Designing a helical minibinder against a Pseudomonadota integrase

The site on this integrase poses a problem of mixed chemistry: aromatic and sulfur-containing side chains lie close to acidic residues, arginines and exposed loop backbone. A binder has to cover the greasy surface while accommodating the polar groups around it. All structures and binding outcomes here come from prediction, and none has been measured.

Target sequence: MRFKRYGRYEFTDTPRKRAAFARKQRLEREAFPLFADQIAAEQIGADEEMKGRREQWDRQTAADRSRRATQWRKARGRLRGYRAPVRSALHAYWQQCRWPADPEYLLTMLHMYDTGRLSLPDTSPTN

Starting binder, 63 residues: MSLLEKQLELIEEYLEQAERYLERAREAAIKGGPPFELKENSRKTIQYIHNAKMLIINIKANQ

A model of the two together, with the target as the first chain:
Amino acid sequence: MRFKRYGRYEFTDTPRKRAAFARKQRLEREAFPLFADQIAAEQIGADEEMKGRREQWDRQTAADRSRRATQWRKARGRLRGYRAPVRSALHAYWQQCRWPADPEYLLTMLHMYDTGRLSLPDTSPTN
Amino acid sequence: MSLLEKQLELIEEYLEQAERYLERAREAAIKGGPPFELKENSRKTIQYIHNAKMLIINIKANQ
Repeated sequence: MRFKRYGRYEFTDTPRKRAAFARKQRLEREAFPLFADQIAAEQIGADEEMKGRREQWDRQTAADRSRRATQWRKARGRLRGYRAPVRSALHAYWQQCRWPADPEYLLTMLHMYDTGRLSLPDTSPTN
Repeated sequence: MSLLEKQLELIEEYLEQAERYLERAREAAIKGGPPFELKENSRKTIQYIHNAKMLIINIKANQ
């Protein structure tokens, strides 16, 4: 994955994009021949920093996947602890919000319910 | 404090957090590169906006 430093953020790295970036670096050196060695040294340092940031990104992506899996397990476990009318009301409320399935949003909704921040359609056991 | 007052107060807190995270995302975008900070701060911004909207939907349903 290669990132563009000149304004557009890009996570995809392809041979075509690598070749285009290398050509741009070459043109930068050629535009200022008296400073070409200094520019090349700065380009090497920037490339190393970018590689490090890509590696960090990959590690964080893997960590995010693991975190989401753990959060889904926690949310499902909490849902099993509610009585059926409460689960039905929470499910209907979740559908009303129409947000993408995301375990963090679901856990937040459950927290709001558990702490008295949501009023759901009649879930009382008696009338 | 009434449920409505609690919900409104929490909406305000969520929107303040969204503003904080949006500013952090702006700063990360200025840095450039493959910023985990940009991705994470943007995600948090959207999350707090969604949390506030969830409460608004509940308030409207109870009015």

The binder's first helix lies against target M112 and R117. Its second runs from target W57 and Q60, past E104 and Y105, to Y93 and the loop around S119. Each variant is made from the best design so far, the parent, and compared with it.

1. Q47H and N62S change the second helix. Binder Q47 hydrogen-bonds to target E104 and rests against E104 and Y105, while binder N62 only grazes target S119. Relative to the parent, the pair makes the predicted interaction neither stronger nor weaker. The histidine keeps the packing without the hydrogen bond, and the serine remains peripheral, suggesting that this bond is dispensable. Neither mutation is kept.

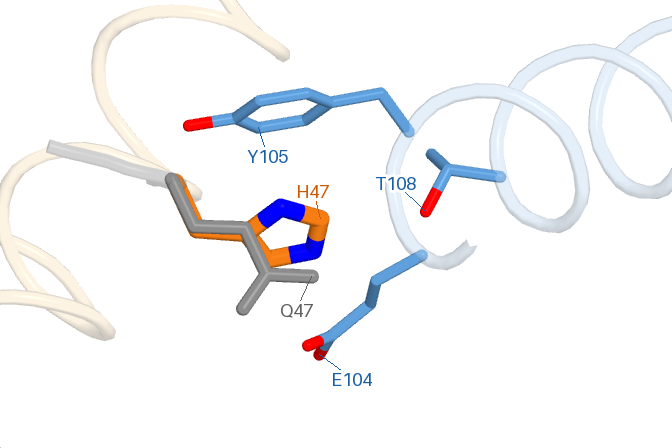
Binder Q47H beside target E104, Y105 and T108, with the old side chain gray, the new one orange and target residues blue. Only one of the repeated predictions is pictured each time, with dashes for its possible hydrogen bonds; a bond that most other predictions lack is treated as absent in the text.

2. Y14F removes the hydroxyl from a first-helix tyrosine that leans on target M112. Per the model, binding moves neither up nor down. The phenylalanine touches the same methionine, so the ring probably supplies what this contact needs. The parent stays.

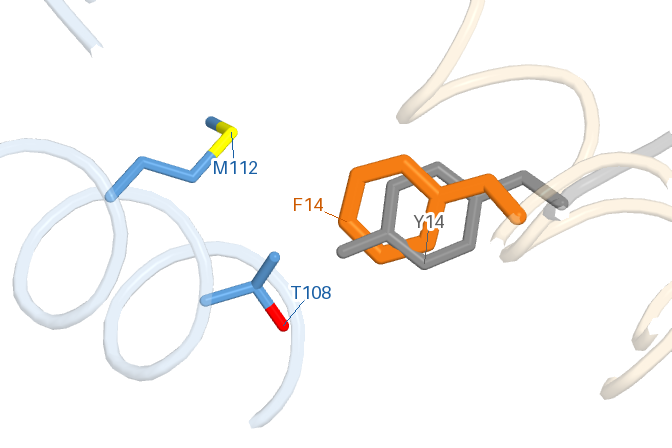
Binder Y14F with target T108 and M112.

3. F36A and K53Y alter separate parts of the second helix, where binder F36 contacts target Q60 and binder K53 lies against target W99. The variant is predicted to underperform the parent. The alanine touches target Q56 instead, and the tyrosine leaves W99 and scarcely reaches target C97. Either loss of packing could be responsible, and both mutations are dropped.

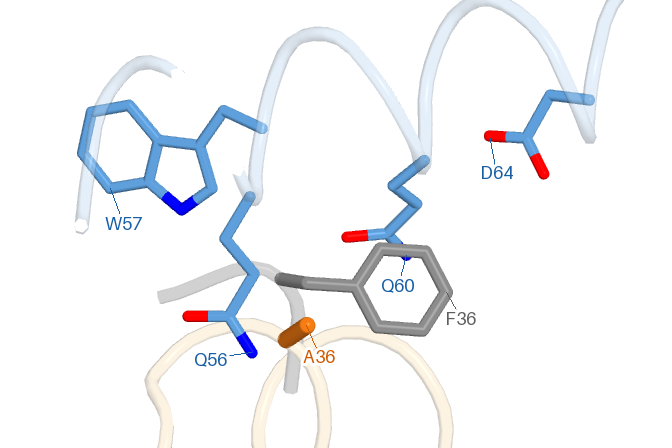
Binder F36A with target Q56, W57, Q60 and D64.

4. N51F replaces a small polar residue in the second helix that touches target T108. This variant is predicted to bind far more tightly than the parent. The phenylalanine keeps T108 and also reaches target Y105. A broad, nonpolar ring probably covers the tyrosine and the threonine's methyl group better than an amide can. N51F is carried into the new parent.

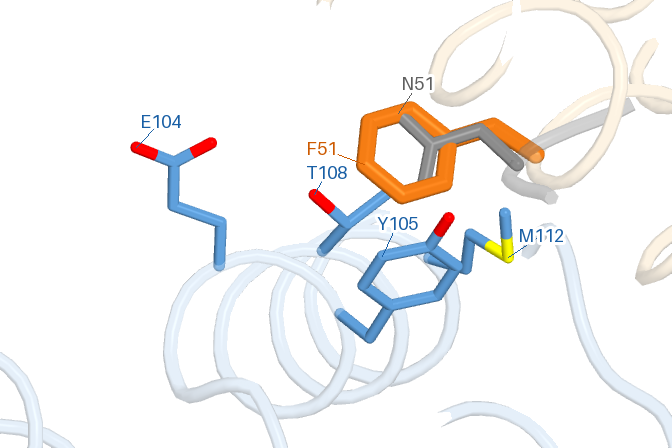
Binder N51F with target E104, Y105, T108 and M112.

5. F51Q exchanges that ring, which sits against target Y105 and T108, for a flexible amide. Once it is introduced, the design becomes a much weaker binder in the model. The glutamine touches T108 and even hydrogen-bonds to it, but loses Y105. A polar bond that water could also supply seems poor compensation for aromatic packing. F51 stays.

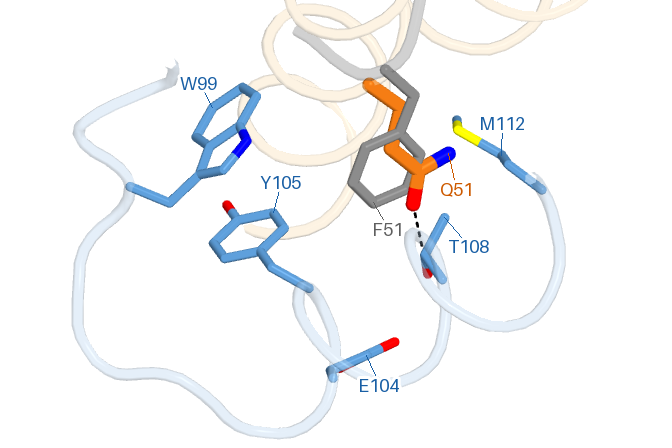
Binder F51Q with target W99, E104, Y105, T108 and M112.

6. R43L and F51L put two leucines into the second helix. Binder R43 forms a salt bridge with target E104, close to the like charges of target R67 and R68, and binder F51 covers target Y105 and T108. Together they make the predicted interaction much weaker than the parent's. L43 finds no lasting contact, and L51 keeps only T108. The lost salt bridge and the lost ring could both contribute, and neither leucine is kept.

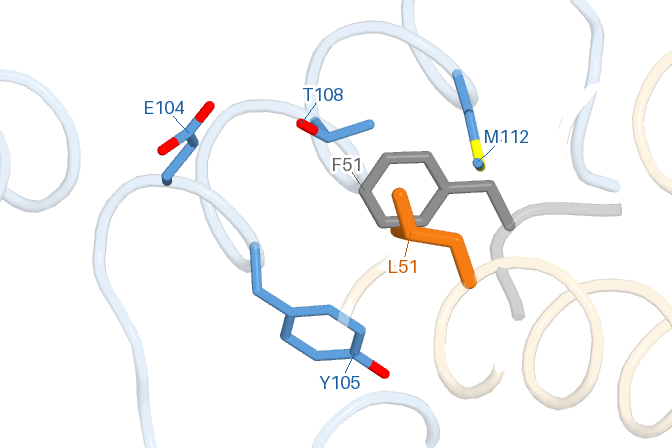
Binder F51L with target E104, Y105, T108 and M112.

7. K39Y changes a second-helix lysine that has no persistent target contact in this parent. Modelled binding stays about level. The tyrosine reaches target Y6, but this contact on the outskirts of the site apparently adds little, and the parent is unchanged.

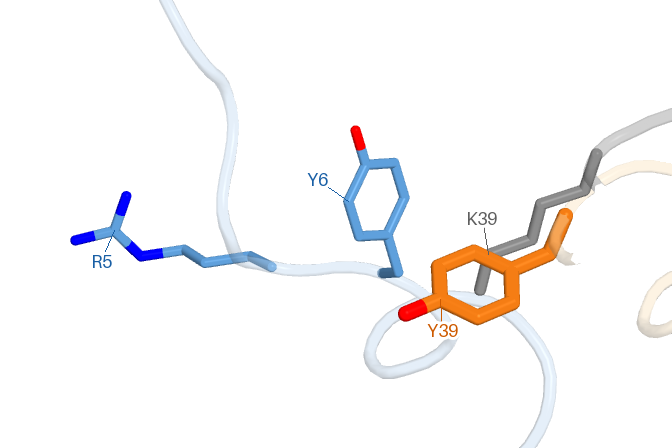
Binder K39Y with target R5 and Y6.

8. K44T and N58A shorten two polar side chains on the second helix. Binder K44 pairs with target E104, while binder N58 nestles against target Y93 and L118 and hydrogen-bonds to the backbone of S119. In the prediction, this variant falls far short of the parent. The threonine makes no stable contact, and the alanine retains only Y93. A salt bridge and a backbone hydrogen bond disappear together, so their costs cannot be separated. Both mutations are discarded.

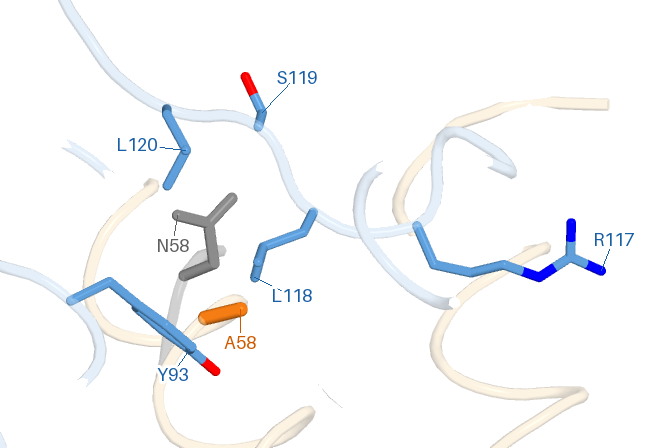
Binder N58A with target Y93, R117, L118, S119 and L120.

9. P35Y and R43K come next. Binder P35, at the start of the second helix, has no regular partner in this parent, and binder R43 bridges to target E104. The variant is expected to bind about as tightly as the parent. The tyrosine reaches target G7, E10 and W57. The lysine stays near target R67 and R68 but loses the salt bridge, and binder Q47 also lets go of E104. Gains and losses may cancel, or both may be small. The parent stands.

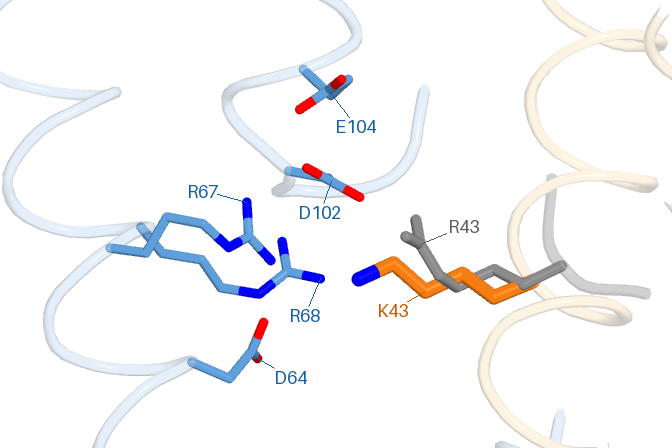
Binder R43K with target D64, R67, R68, D102 and E104.

10. N58W enlarges the asparagine that touches target Y93 and L118 and bonds to the S119 backbone. With tryptophan in place, the design becomes a far weaker binder by prediction. The indole spreads over target Y93, L118, S119 and L120, but the hydrogen bond is gone, as is the salt bridge from binder R43 to target E104. Since the alanine variant also lacks that hydrogen bond, this loop probably suits a compact polar partner better than extra surface. N58 is retained.

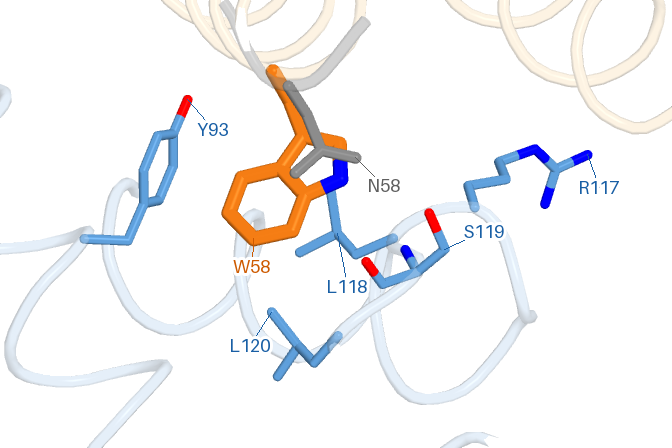
Binder N58W with target Y93, R117, L118, S119 and L120.

11. F51I puts a branched aliphatic side chain in place of the ring lying on target Y105 and T108. Relative to the parent, it weakens the predicted interaction. The isoleucine still touches both residues, so contact partners alone do not explain the drop. A flat aromatic face probably fits here more closely, and F51 remains.

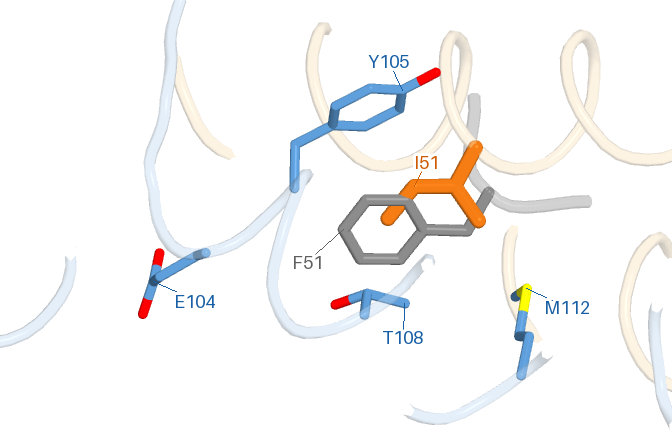
Binder F51I with target E104, Y105, T108 and M112.

12. H50F and L55M flank position 51. Binder H50 lies against target W99 and Y105 and hydrogen-bonds to the latter, while binder L55 touches target M112 and R117. Computed binding shows no clear shift. F50 gives up the hydrogen bond and adds target P100, and M55 keeps the leucine's partners. These look like roughly even trades, and neither is adopted.

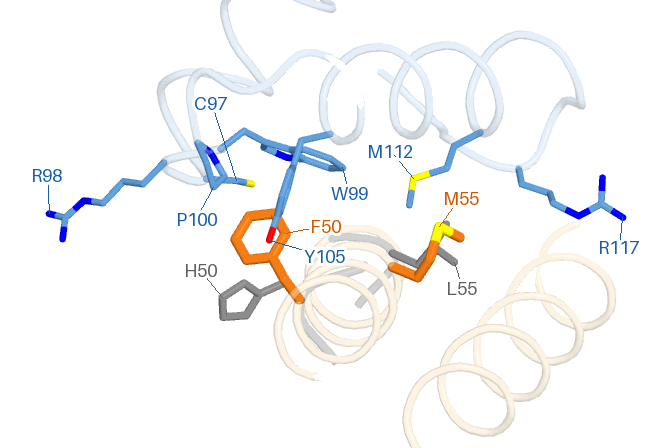
Binder H50F and L55M with target C97, R98, W99, P100, Y105, M112 and R117.

13. L22S and M54L affect one helix each. Binder L22 has no sustained target contact. Binder M54 touches target W99, Y105 and M112, and makes a backbone hydrogen bond with Y93. The variant performs like the parent in the model. S22 stays out of the interface, while L54 contacts target Y93, C97, W99, M109, M112 and L118 but lacks the hydrogen bond. Wider hydrophobic contact brings no evident net gain, and the parent is kept.

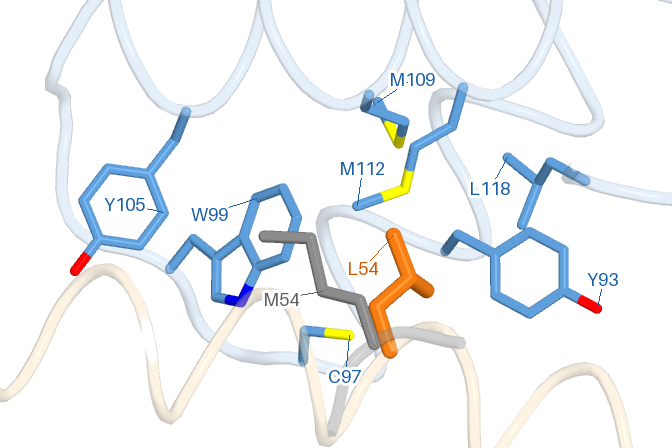
Binder M54L with target Y93, C97, W99, Y105, M109, M112 and L118.

14. L55Y introduces an aromatic ring where leucine meets target M112 and R117. This variant is predicted to bind much less tightly than the parent. The tyrosine has the same partners, but on the first helix binder Y14 loses M112 and binder Q7 loses its packing against R117. Methionine was tolerated in a double mutant, so the rigid, bulky ring may be crowding that helix away from the target. L55 stays.

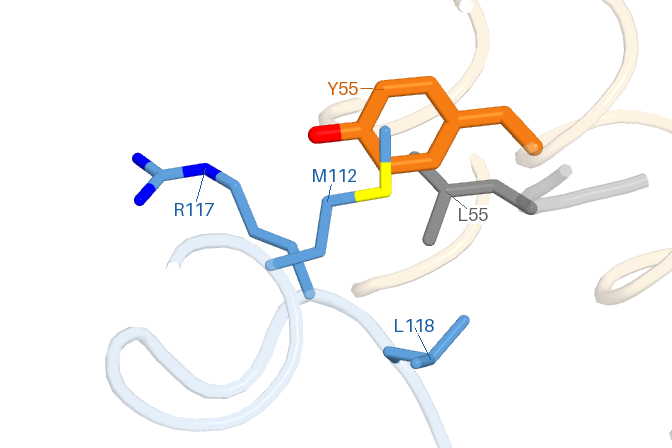
Binder L55Y with target M112, R117 and L118.

15. F36Y adds a hydroxyl to a ring that now touches target Q56, W57 and Q60, and M54G removes the side chain lying against target W99, Y105 and M112. Once both are introduced, the design becomes a tighter binder in the model. Y36 keeps only Q60, and G54 preserves the backbone hydrogen bond with target Y93. Nearby, binder F51 reaches W99, binder H50 trades packing on W99 for a backbone hydrogen bond with it, and binder I57 regains target Q96. Removing the methionine may let the helix settle closer, though neither mutation is tested alone. Both enter the new parent.

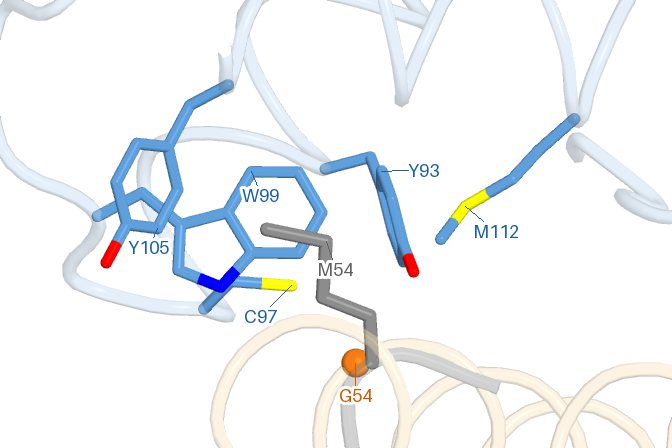
Binder M54G with target Y93, C97, W99, Y105 and M112.

16. F51N restores the original asparagine where the ring now spans target W99, Y105 and T108. Relative to the parent, predicted binding weakens. The asparagine touches only T108, and binder Q47 loses its hold on target E104. The ring therefore appears to matter in this background too, and the reversion is rejected.

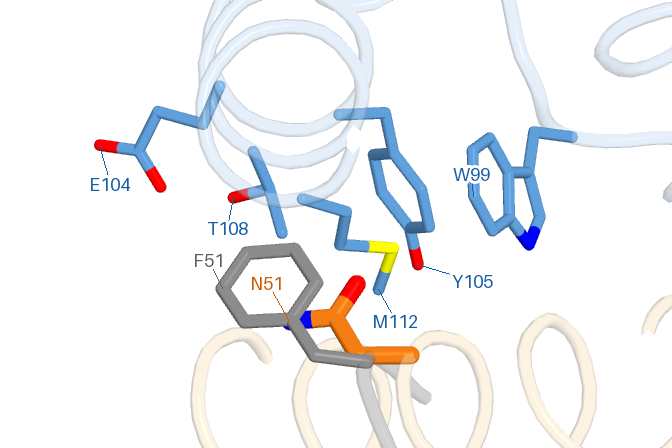
Binder F51N with target W99, E104, Y105, T108 and M112.

The best design overall is variant 15, carrying F36Y, N51F and M54G. It is predicted to bind far better than the starting design, and its interface is modelled with confidence.

Final sequence: MSLLEKQLELIEEYLEQAERYLERAREAAIKGGPPYELKENSRKTIQYIHFAKGLIINIKANQ

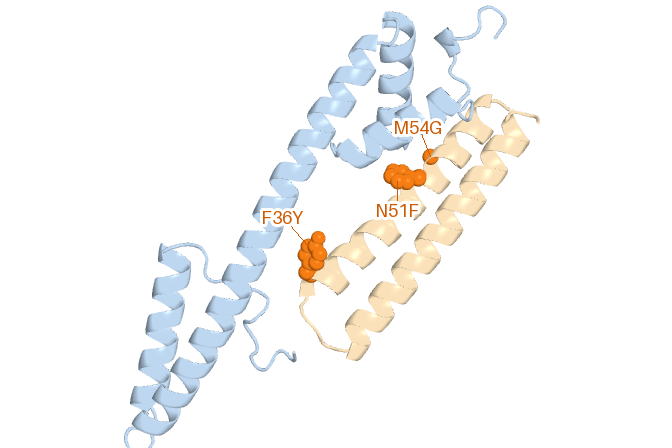
The final complex, with the target pale blue, the binder pale orange and the side chains that differ from the start shown as orange spheres.

The predictions most clearly favor an aromatic ring at binder position 51, against target W99, Y105 and T108. Phenylalanine does better than asparagine, glutamine or isoleucine there. They also favor asparagine at 58, bonding to the target S119 backbone, and a leucine-sized side chain at 55, against target M112. Glycine at 54 and tyrosine at 36 are supported only as a pair.

Around this core, the preferred design keeps binder R43 and K44 facing target E104, although neither salt bridge is tested in isolation. Its first helix meets target R117 and offers M112 a ring at position 14, where tyrosine and phenylalanine serve about equally. The predictions argue against bulky aromatics at 55 and 58, and against giving up the ring at 51 for a hydrogen bond. Extra aromatic contacts at the edge of the site, from binder positions 35 and 39, bring no clear predicted benefit.